The starting design was a 120-residue nanobody that sat against its target almost entirely through one loop, CDR3. The target was the small ribosomal subunit protein bS16 from the Parcubacteria group.

Target sequence: MLIIRLQRVGRTNDPNYRLVVLDSKRAAKSGNFLEILGSYDPRKKRVALKNEQIKSWLLKGAQVSDTAHNLLVNAKIIESAKINVVKPPKKAAAAEAPKVT

Starting nanobody: QVQLVESGGGLVQAGGSLRLSCAASGSVGIIDTMGWYRQAPGKQREVVATSDIYGNTDYADSVKGRFTISRDNDKNTVDLQMNNLKPEDTADYYCRASVRANPRISLIYWGQGTQVTVSS

The two are predicted to dock like this:
Amino acid sequence: MLIIRLQRVGRTNDPNYRLVVLDSKRAAKSGNFLEILGSYDPRKKRVALKNEQIKSWLLKGAQVSDTAHNLLVNAKIIESAKINVVKPPKKAAAAEAPKVT
Amino acid sequence: QVQLVESGGGLVQAGGSLRLSCAASGSVGIIDTMGWYRQAPGKQREVVATSDIYGNTDYADSVKGRFTISRDNDKNTVDLQMNNLKPEDTADYYCRASVRANPRISLIYWGQGTQVTVSS
């Protein structure tokens, strides 16, 4: 099963993430991934994503973890509803979507 | 993958007409929404017109009655007929398509843009 997910790559008090695609059966034993699809620094709110490669894997049927899903929605690479991964949404805050234009 | 190719832009005098065309090619599958967006110099990109797979259309208030979007689901094309053009319609015009990858997720594709210039 192909899955797109975030991997933490920073130190304990300096979290950084990379977006990767992996085969969940093989990666569970080896920790290997098939391709790096981007990076995410939540402290500096920096996102760098390989748009075309991400779309290619999604068209091949790759699954997406909840946190990776929301990252892709925020980056306007995909259209979908955000997934509540940490807290239940507040009435108005969960409705905020990236602007069209 | 999907590629969007626009055509039909150019220079026209105020009151004139242009027809923009956008064709989607590649592994297109099901396209939920096709539409036209524009960006004038120094301004944010804004929606002009959209057409969903069922033929429902939506227009920006500034273009209602002057612009007509039409979609051909067999050819995966969307056209924008622009009549009674005004200098404020001057912008880069971009085709956008929302392509279904699965029941929950659609992929967003943009064309390269075509310039429309309306002279007074």

Residues are numbered sequentially along each chain, not by an antibody scheme. All structures and binding outcomes here were predicted by computation, and none was measured.

The nanobody's CDR3 ran alongside a target loop spanning K76 to S80. Binder residues S106 and I108 made backbone-to-backbone hydrogen bonds with target E79 and I77, respectively, and the backbone of R104 bonded to target S80. I108 also lay against target K76 through E79 and made a backbone hydrogen bond to K55.

Around these bonds, binder I105 rested on target H69 and I78, L107 on the helical residues K55, L58 and L59, and Y109 on K55. Target E79 formed a salt bridge with binder R96 and a hydrogen bond with S98. From the framework, Q1 touched target K55 and bonded to the backbone of E52.

## Design 1: position 98

With S98L swapped in, the nanobody ended up a stronger predicted binder. Leucine gave up serine's hydrogen bond to target E79 and packed against that residue instead. The pose shifted, binder R96 lost its salt bridge to E79, and binder A101 came to rest on target L58. Exposed polar bonds compete with water, so trading them for nonpolar contact may have paid off. S98L was carried forward.

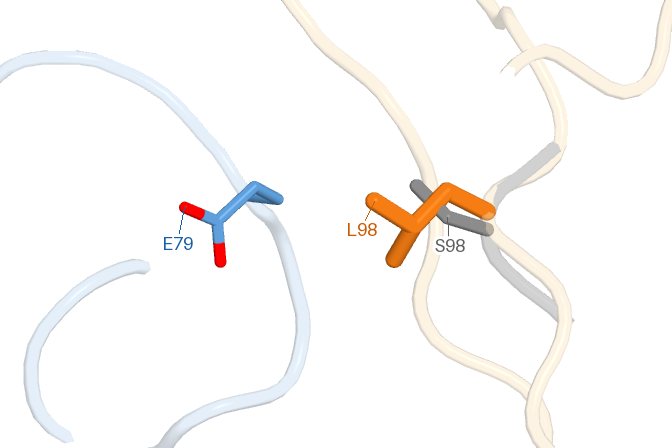
S98L beside target E79, with the old side chain in gray, the new one in orange and the target in blue. Here and below, any dashes link polar atoms that lie close in one sampled model; the text counts only contacts that most of the models share.

## Design 2: positions 106 and 108

Introduced into this binder, S106E+I108L was a large setback for predicted binding. Both positions kept their contacts, which left the drop unexplained. The new glutamate may have been repelled by target E79, or leucine, which branches farther from the backbone than isoleucine, may have fitted the target loop less well. Neither mutation was kept.

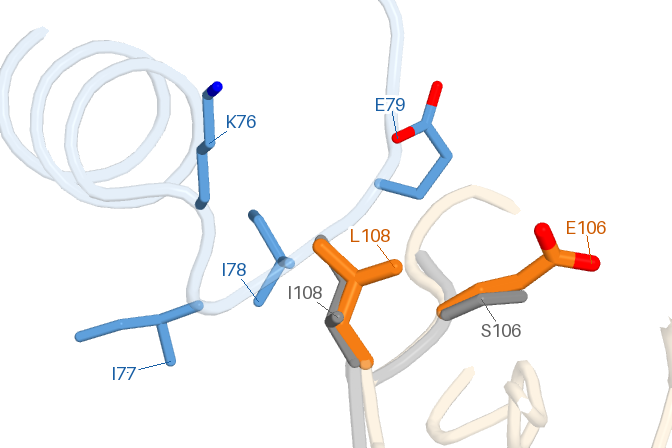
S106E+I108L against target K76, I77, I78 and E79.

## Design 3: positions 107 and 108

The consequence of L107V+I108P was greatly weakened binding in the model. The shorter V107 no longer reached target L59. Proline has no backbone NH to donate, and P108 lost the hydrogen bond to target I77 along with its packing on K76 and I77.

Elsewhere in the binder, R96 regained its salt bridge and Y109 reached target L59, while Q1 lost its bond to E52. The broken backbone pairing was a plausible cause of the drop, though the valine may have contributed.

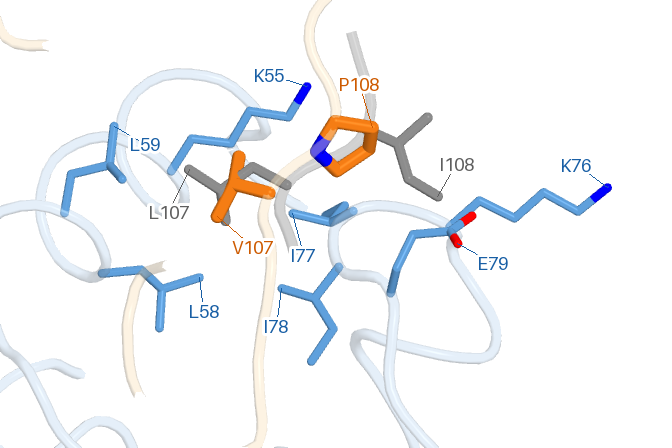
L107V+I108P with target K55, L58, L59 and K76 through E79.

## Design 4: positions 98 and 109

L98F+Y109R was predicted to be a steep regression from the best design so far. Binder L98 had lain against target E79, and Y109 against K55, but the variant could not be placed reliably enough to read new contacts. Phenylalanine may have been too bulky, or arginine may have brought an unwelcome positive charge near the target's lysine.

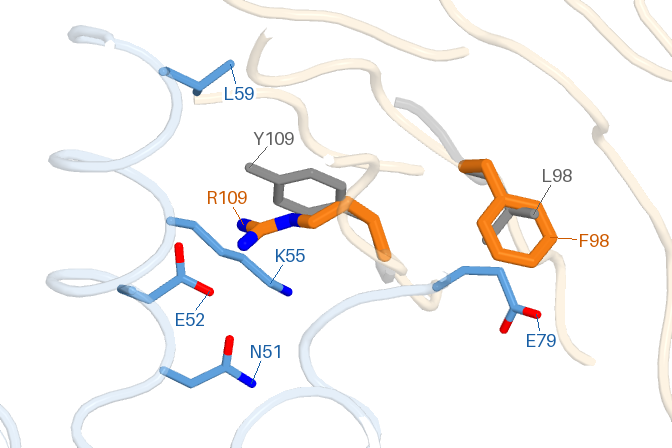
L98F+Y109R laid onto the earlier design's pose, near target E52, K55, L59 and E79.

## Design 5: positions 105 and 108

For I105L+I108F, predicted binding was sharply down. The two isoleucines had covered target H69 and the stretch from K76 to E79, and without them the model found no dependable binding arrangement. Both replacements were hydrophobic, which suggested that shape mattered here too, at one position or both.

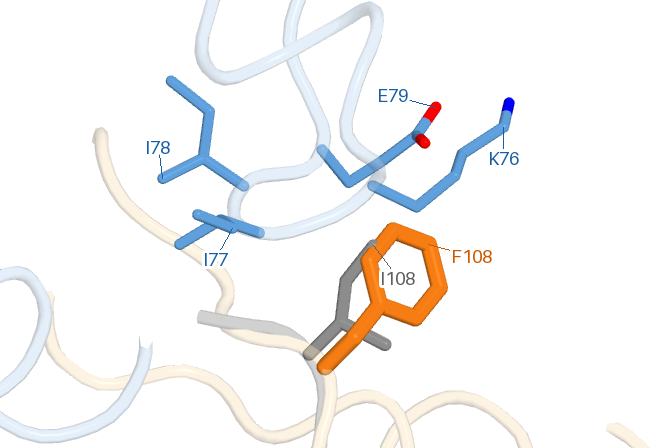
I108F with target K76, I77, I78 and E79.

## Design 6: position 106

With S106R swapped in, the nanobody was predicted to bind about as well as the best design so far. Arginine kept serine's backbone bond to target E79 but formed no salt bridge with it. A contact made through the main chain can survive a very different side chain, which probably explained the tolerance. The mutation was not adopted here.

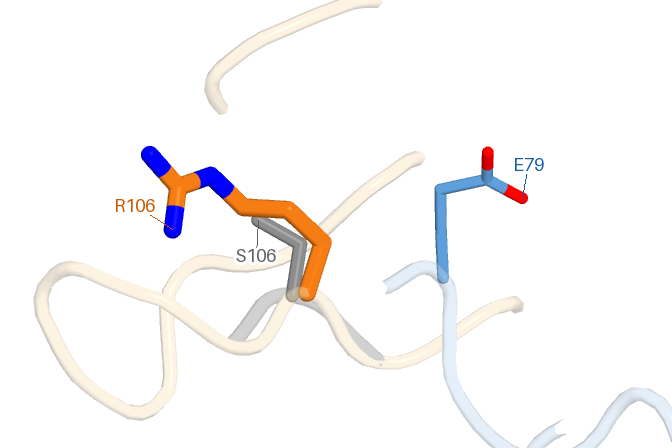
S106R beside target E79, with the old binder laid onto the new pose.

## Design 7: position 104

Introduced on its own, R104T was a neutral change for predicted binding. Threonine made the same backbone hydrogen bond to target S80, so arginine's length and charge seemed dispensable. The best design so far still carried only S98L.

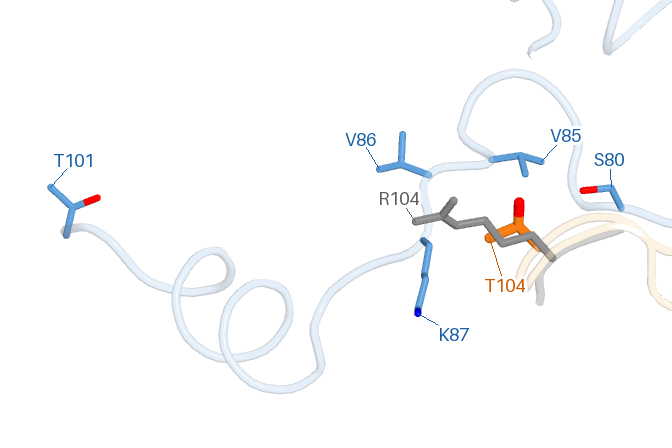
R104T with target S80, V85, V86 and K87.

## Design 8: positions 99 and 101

V99L+A101L strengthened predicted binding. Binder A101 had touched only target L58, whereas L101 lay across both L58 and L59. Binder V99 had made no consistent contact, and L99 just grazed L59.

Covering exposed leucines on the target helix with larger nonpolar side chains was a likely source of the gain. The contacts pointed more toward position 101, although neither mutation was tried alone. Both were carried forward alongside S98L.

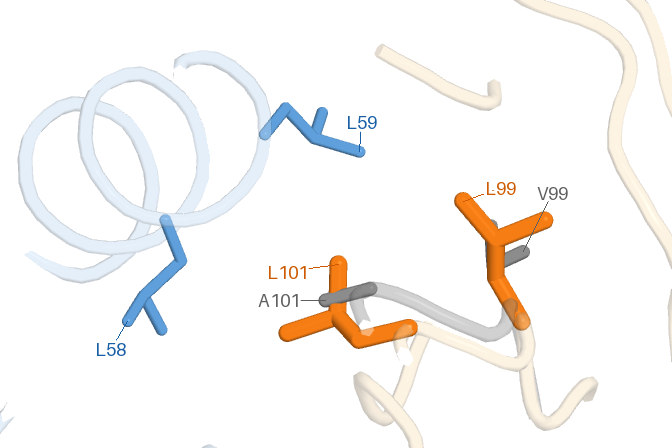
V99L+A101L facing target L58 and L59.

## Design 9: positions 105 and 108

I105L+I108L came out as a large predicted regression from the best design so far. Binder L105 stayed on target I78 but lost H69, while L108 reproduced isoleucine's contacts. Leucine and isoleucine have the same atoms, but isoleucine branches next to the backbone and favors an extended chain. Losing that preference, or the H69 contact, could have accounted for the result.

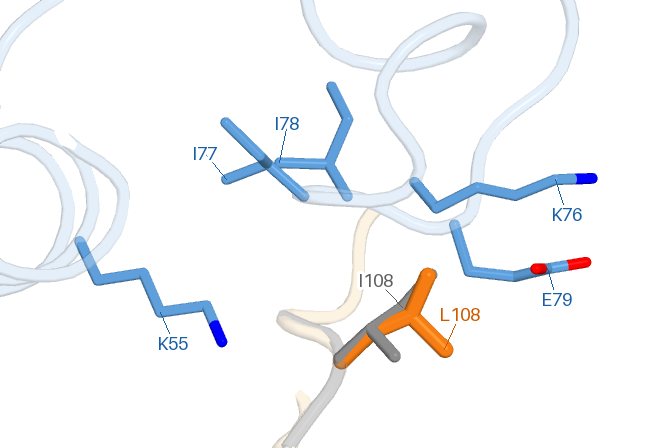
I108L with target K55 and K76 through E79.

## Design 10: positions 101 and 108

The prediction for L101V+I108Y was that binding fell a long way. Binder V101 only brushed target L58 and L59, where leucine had packed against both. Y108 kept the old contacts and added a hydrogen bond to target E79, and the pose shifted. The extra bond apparently could not offset thinner coverage of the helix, the accommodation of a large ring, or both.

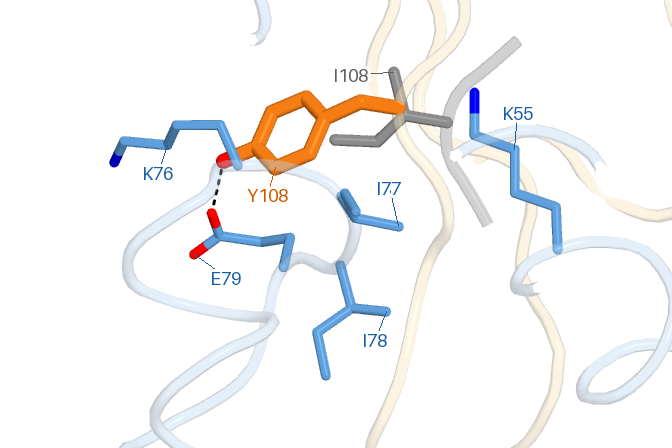
I108Y with target K55 and K76 through E79.

## Design 11: positions 101 and 107

With L101A+L107V swapped in, the nanobody ended up a weaker predicted binder. Binder A101 held on to target L58 but lost L59, while V107 still reached K55, L58 and L59. Binder L99 settled onto L59, and Q1 lost its bond to the target's E52 backbone. Both mutations trimmed side chains facing the helix, consistent with that surface rewarding fuller coverage.

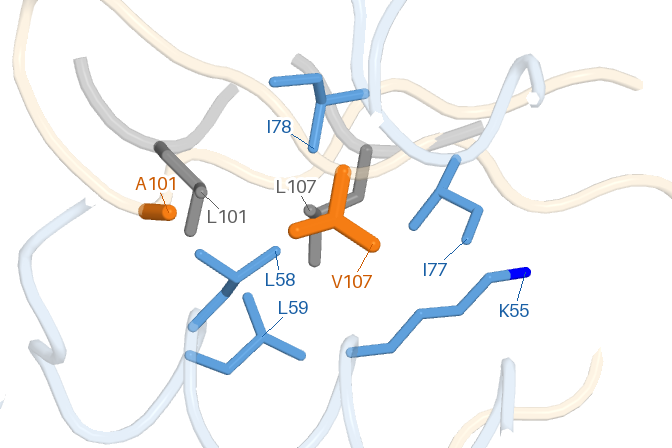
L101A+L107V with target K55, L58, L59, I77 and I78.

## Design 12: positions 105 and 108

In this binder, I105V+I108L was a setback for predicted binding. Binder V105 lost target H69, kept I78 and picked up S80, while L108 again retained the existing contacts.

The drop was milder than with I105L+I108L, and the two designs differed only at position 105. Valine shares isoleucine's branching next to the backbone, which may have made it a better stand-in than leucine.

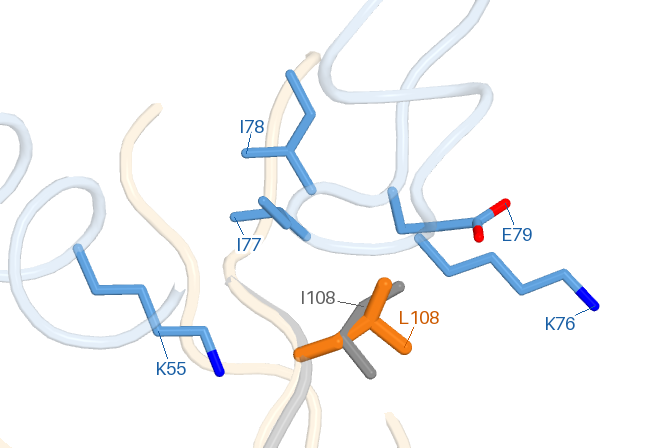
I108L against target K55 and K76 through E79.

## Design 13: positions 104 and 106

The computed consequence of R104T+S106R was strengthened binding. Binder T104 kept the backbone bond to target S80, and R106 kept the one to E79, so the contacts offered no explanation.

Each mutation had been neutral alone, before V99L+A101L was added. Together they moved a positive charge along CDR3, possibly to a better spot relative to E79, but the gain could also have depended on the newer leucines. Both were carried forward.

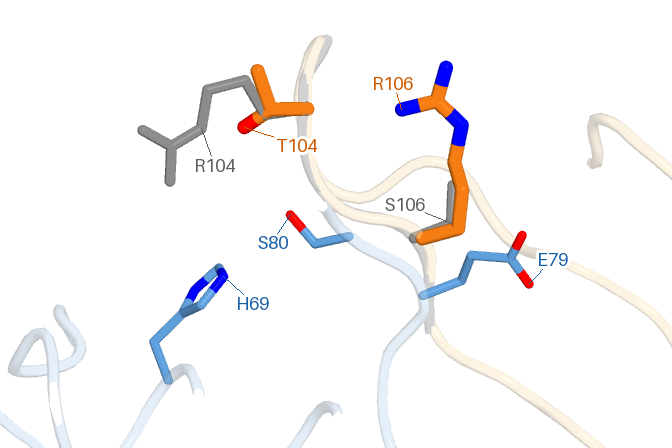
R104T+S106R with target H69, E79 and S80.

## Design 14: position 106

R106F was a severe predicted regression from the best design so far. Arginine had paired with target E79 through its backbone, and with phenylalanine no trustworthy pose emerged. This single mutation showed that the side chain mattered even at a backbone contact. A rigid, nonpolar ring may have suited these charged surroundings less well than serine or arginine.

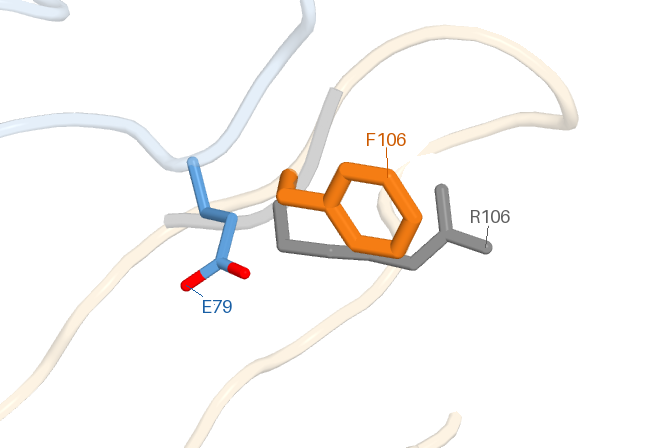
R106F laid onto the earlier design's pose, beside target E79.

## Design 15: position 96

For R96H, predicted binding was essentially flat. Binder R96 by now made only a glancing contact with target E79, and histidine made no lasting contact at all. There seemed to have been little left to lose, and R96 stayed.

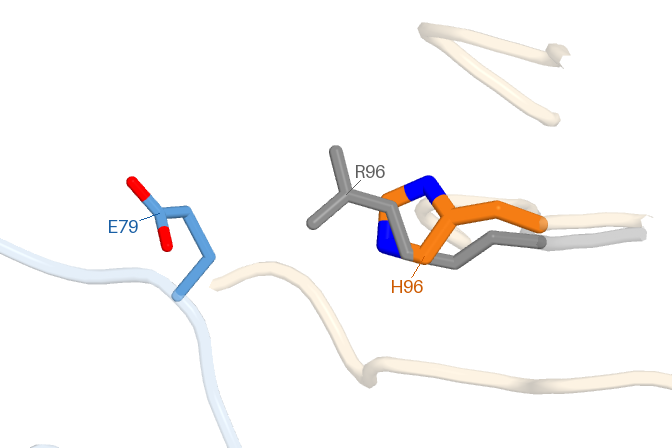
R96H near target E79.

## Design 16: positions 101 and 109

Swapping in L101Q+Y109W left a much weaker predicted binder. Binder L101 had covered target L58 and L59, and Y109 had rested on K55, but the variant's placement was too uncertain to interpret. Glutamine could have put a polar group on a nonpolar patch, or tryptophan could have crowded the helix. Neither was kept.

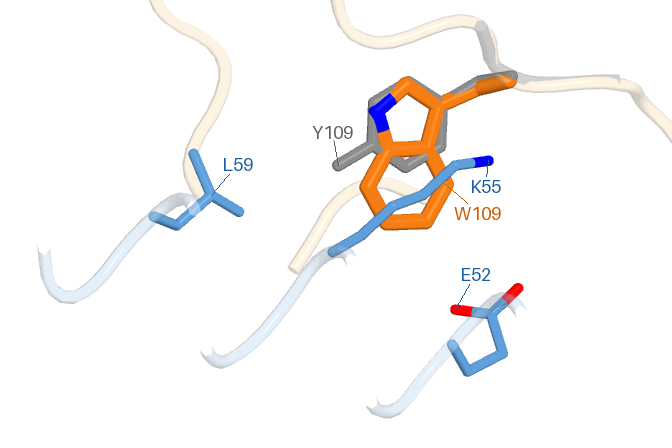
Y109W laid onto the earlier design's pose, near target E52, K55 and L59.

## What this target wants

The best design overall was design 13, carrying S98L+V99L+A101L+R104T+S106R. It was predicted to bind far better than the starting nanobody, and its interface was modelled with confidence.

Final nanobody: QVQLVESGGGLVQAGGSLRLSCAASGSVGIIDTMGWYRQAPGKQREVVATSDIYGNTDYADSVKGRFTISRDNDKNTVDLQMNNLKPEDTADYYCRALLRLNPTIRLIYWGQGTQVTVSS

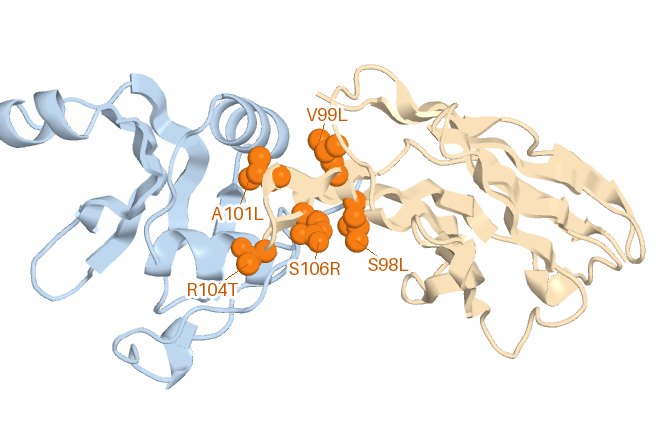
The final complex, with the target in pale blue, the binder in pale orange and side chains that differ from the start as orange spheres.

The predictions favored a CDR3 that paired its backbone with target I77 and E79, with isoleucine at binder positions 105 and 108 to cover H69 and the target loop. On the helix, they favored leucines at 101 and 107 against the patch formed by K55, L58 and L59, with L99 at its edge and Y109 on K55. Every design that altered 105, 107, 108 or 109 fared worse, though always with two mutations at once, so individual blame remained uncertain.

Beside target E79, leucine was preferred to serine at binder position 98, and the salt bridge from R96 was expendable. Positions 104 and 106 accepted small polar residues or arginine and did best as T104 with R106. The predictions argued against phenylalanine at 106 and, less directly, against glutamate there, proline or aromatic rings at 108, and smaller or polar side chains over the target's leucines.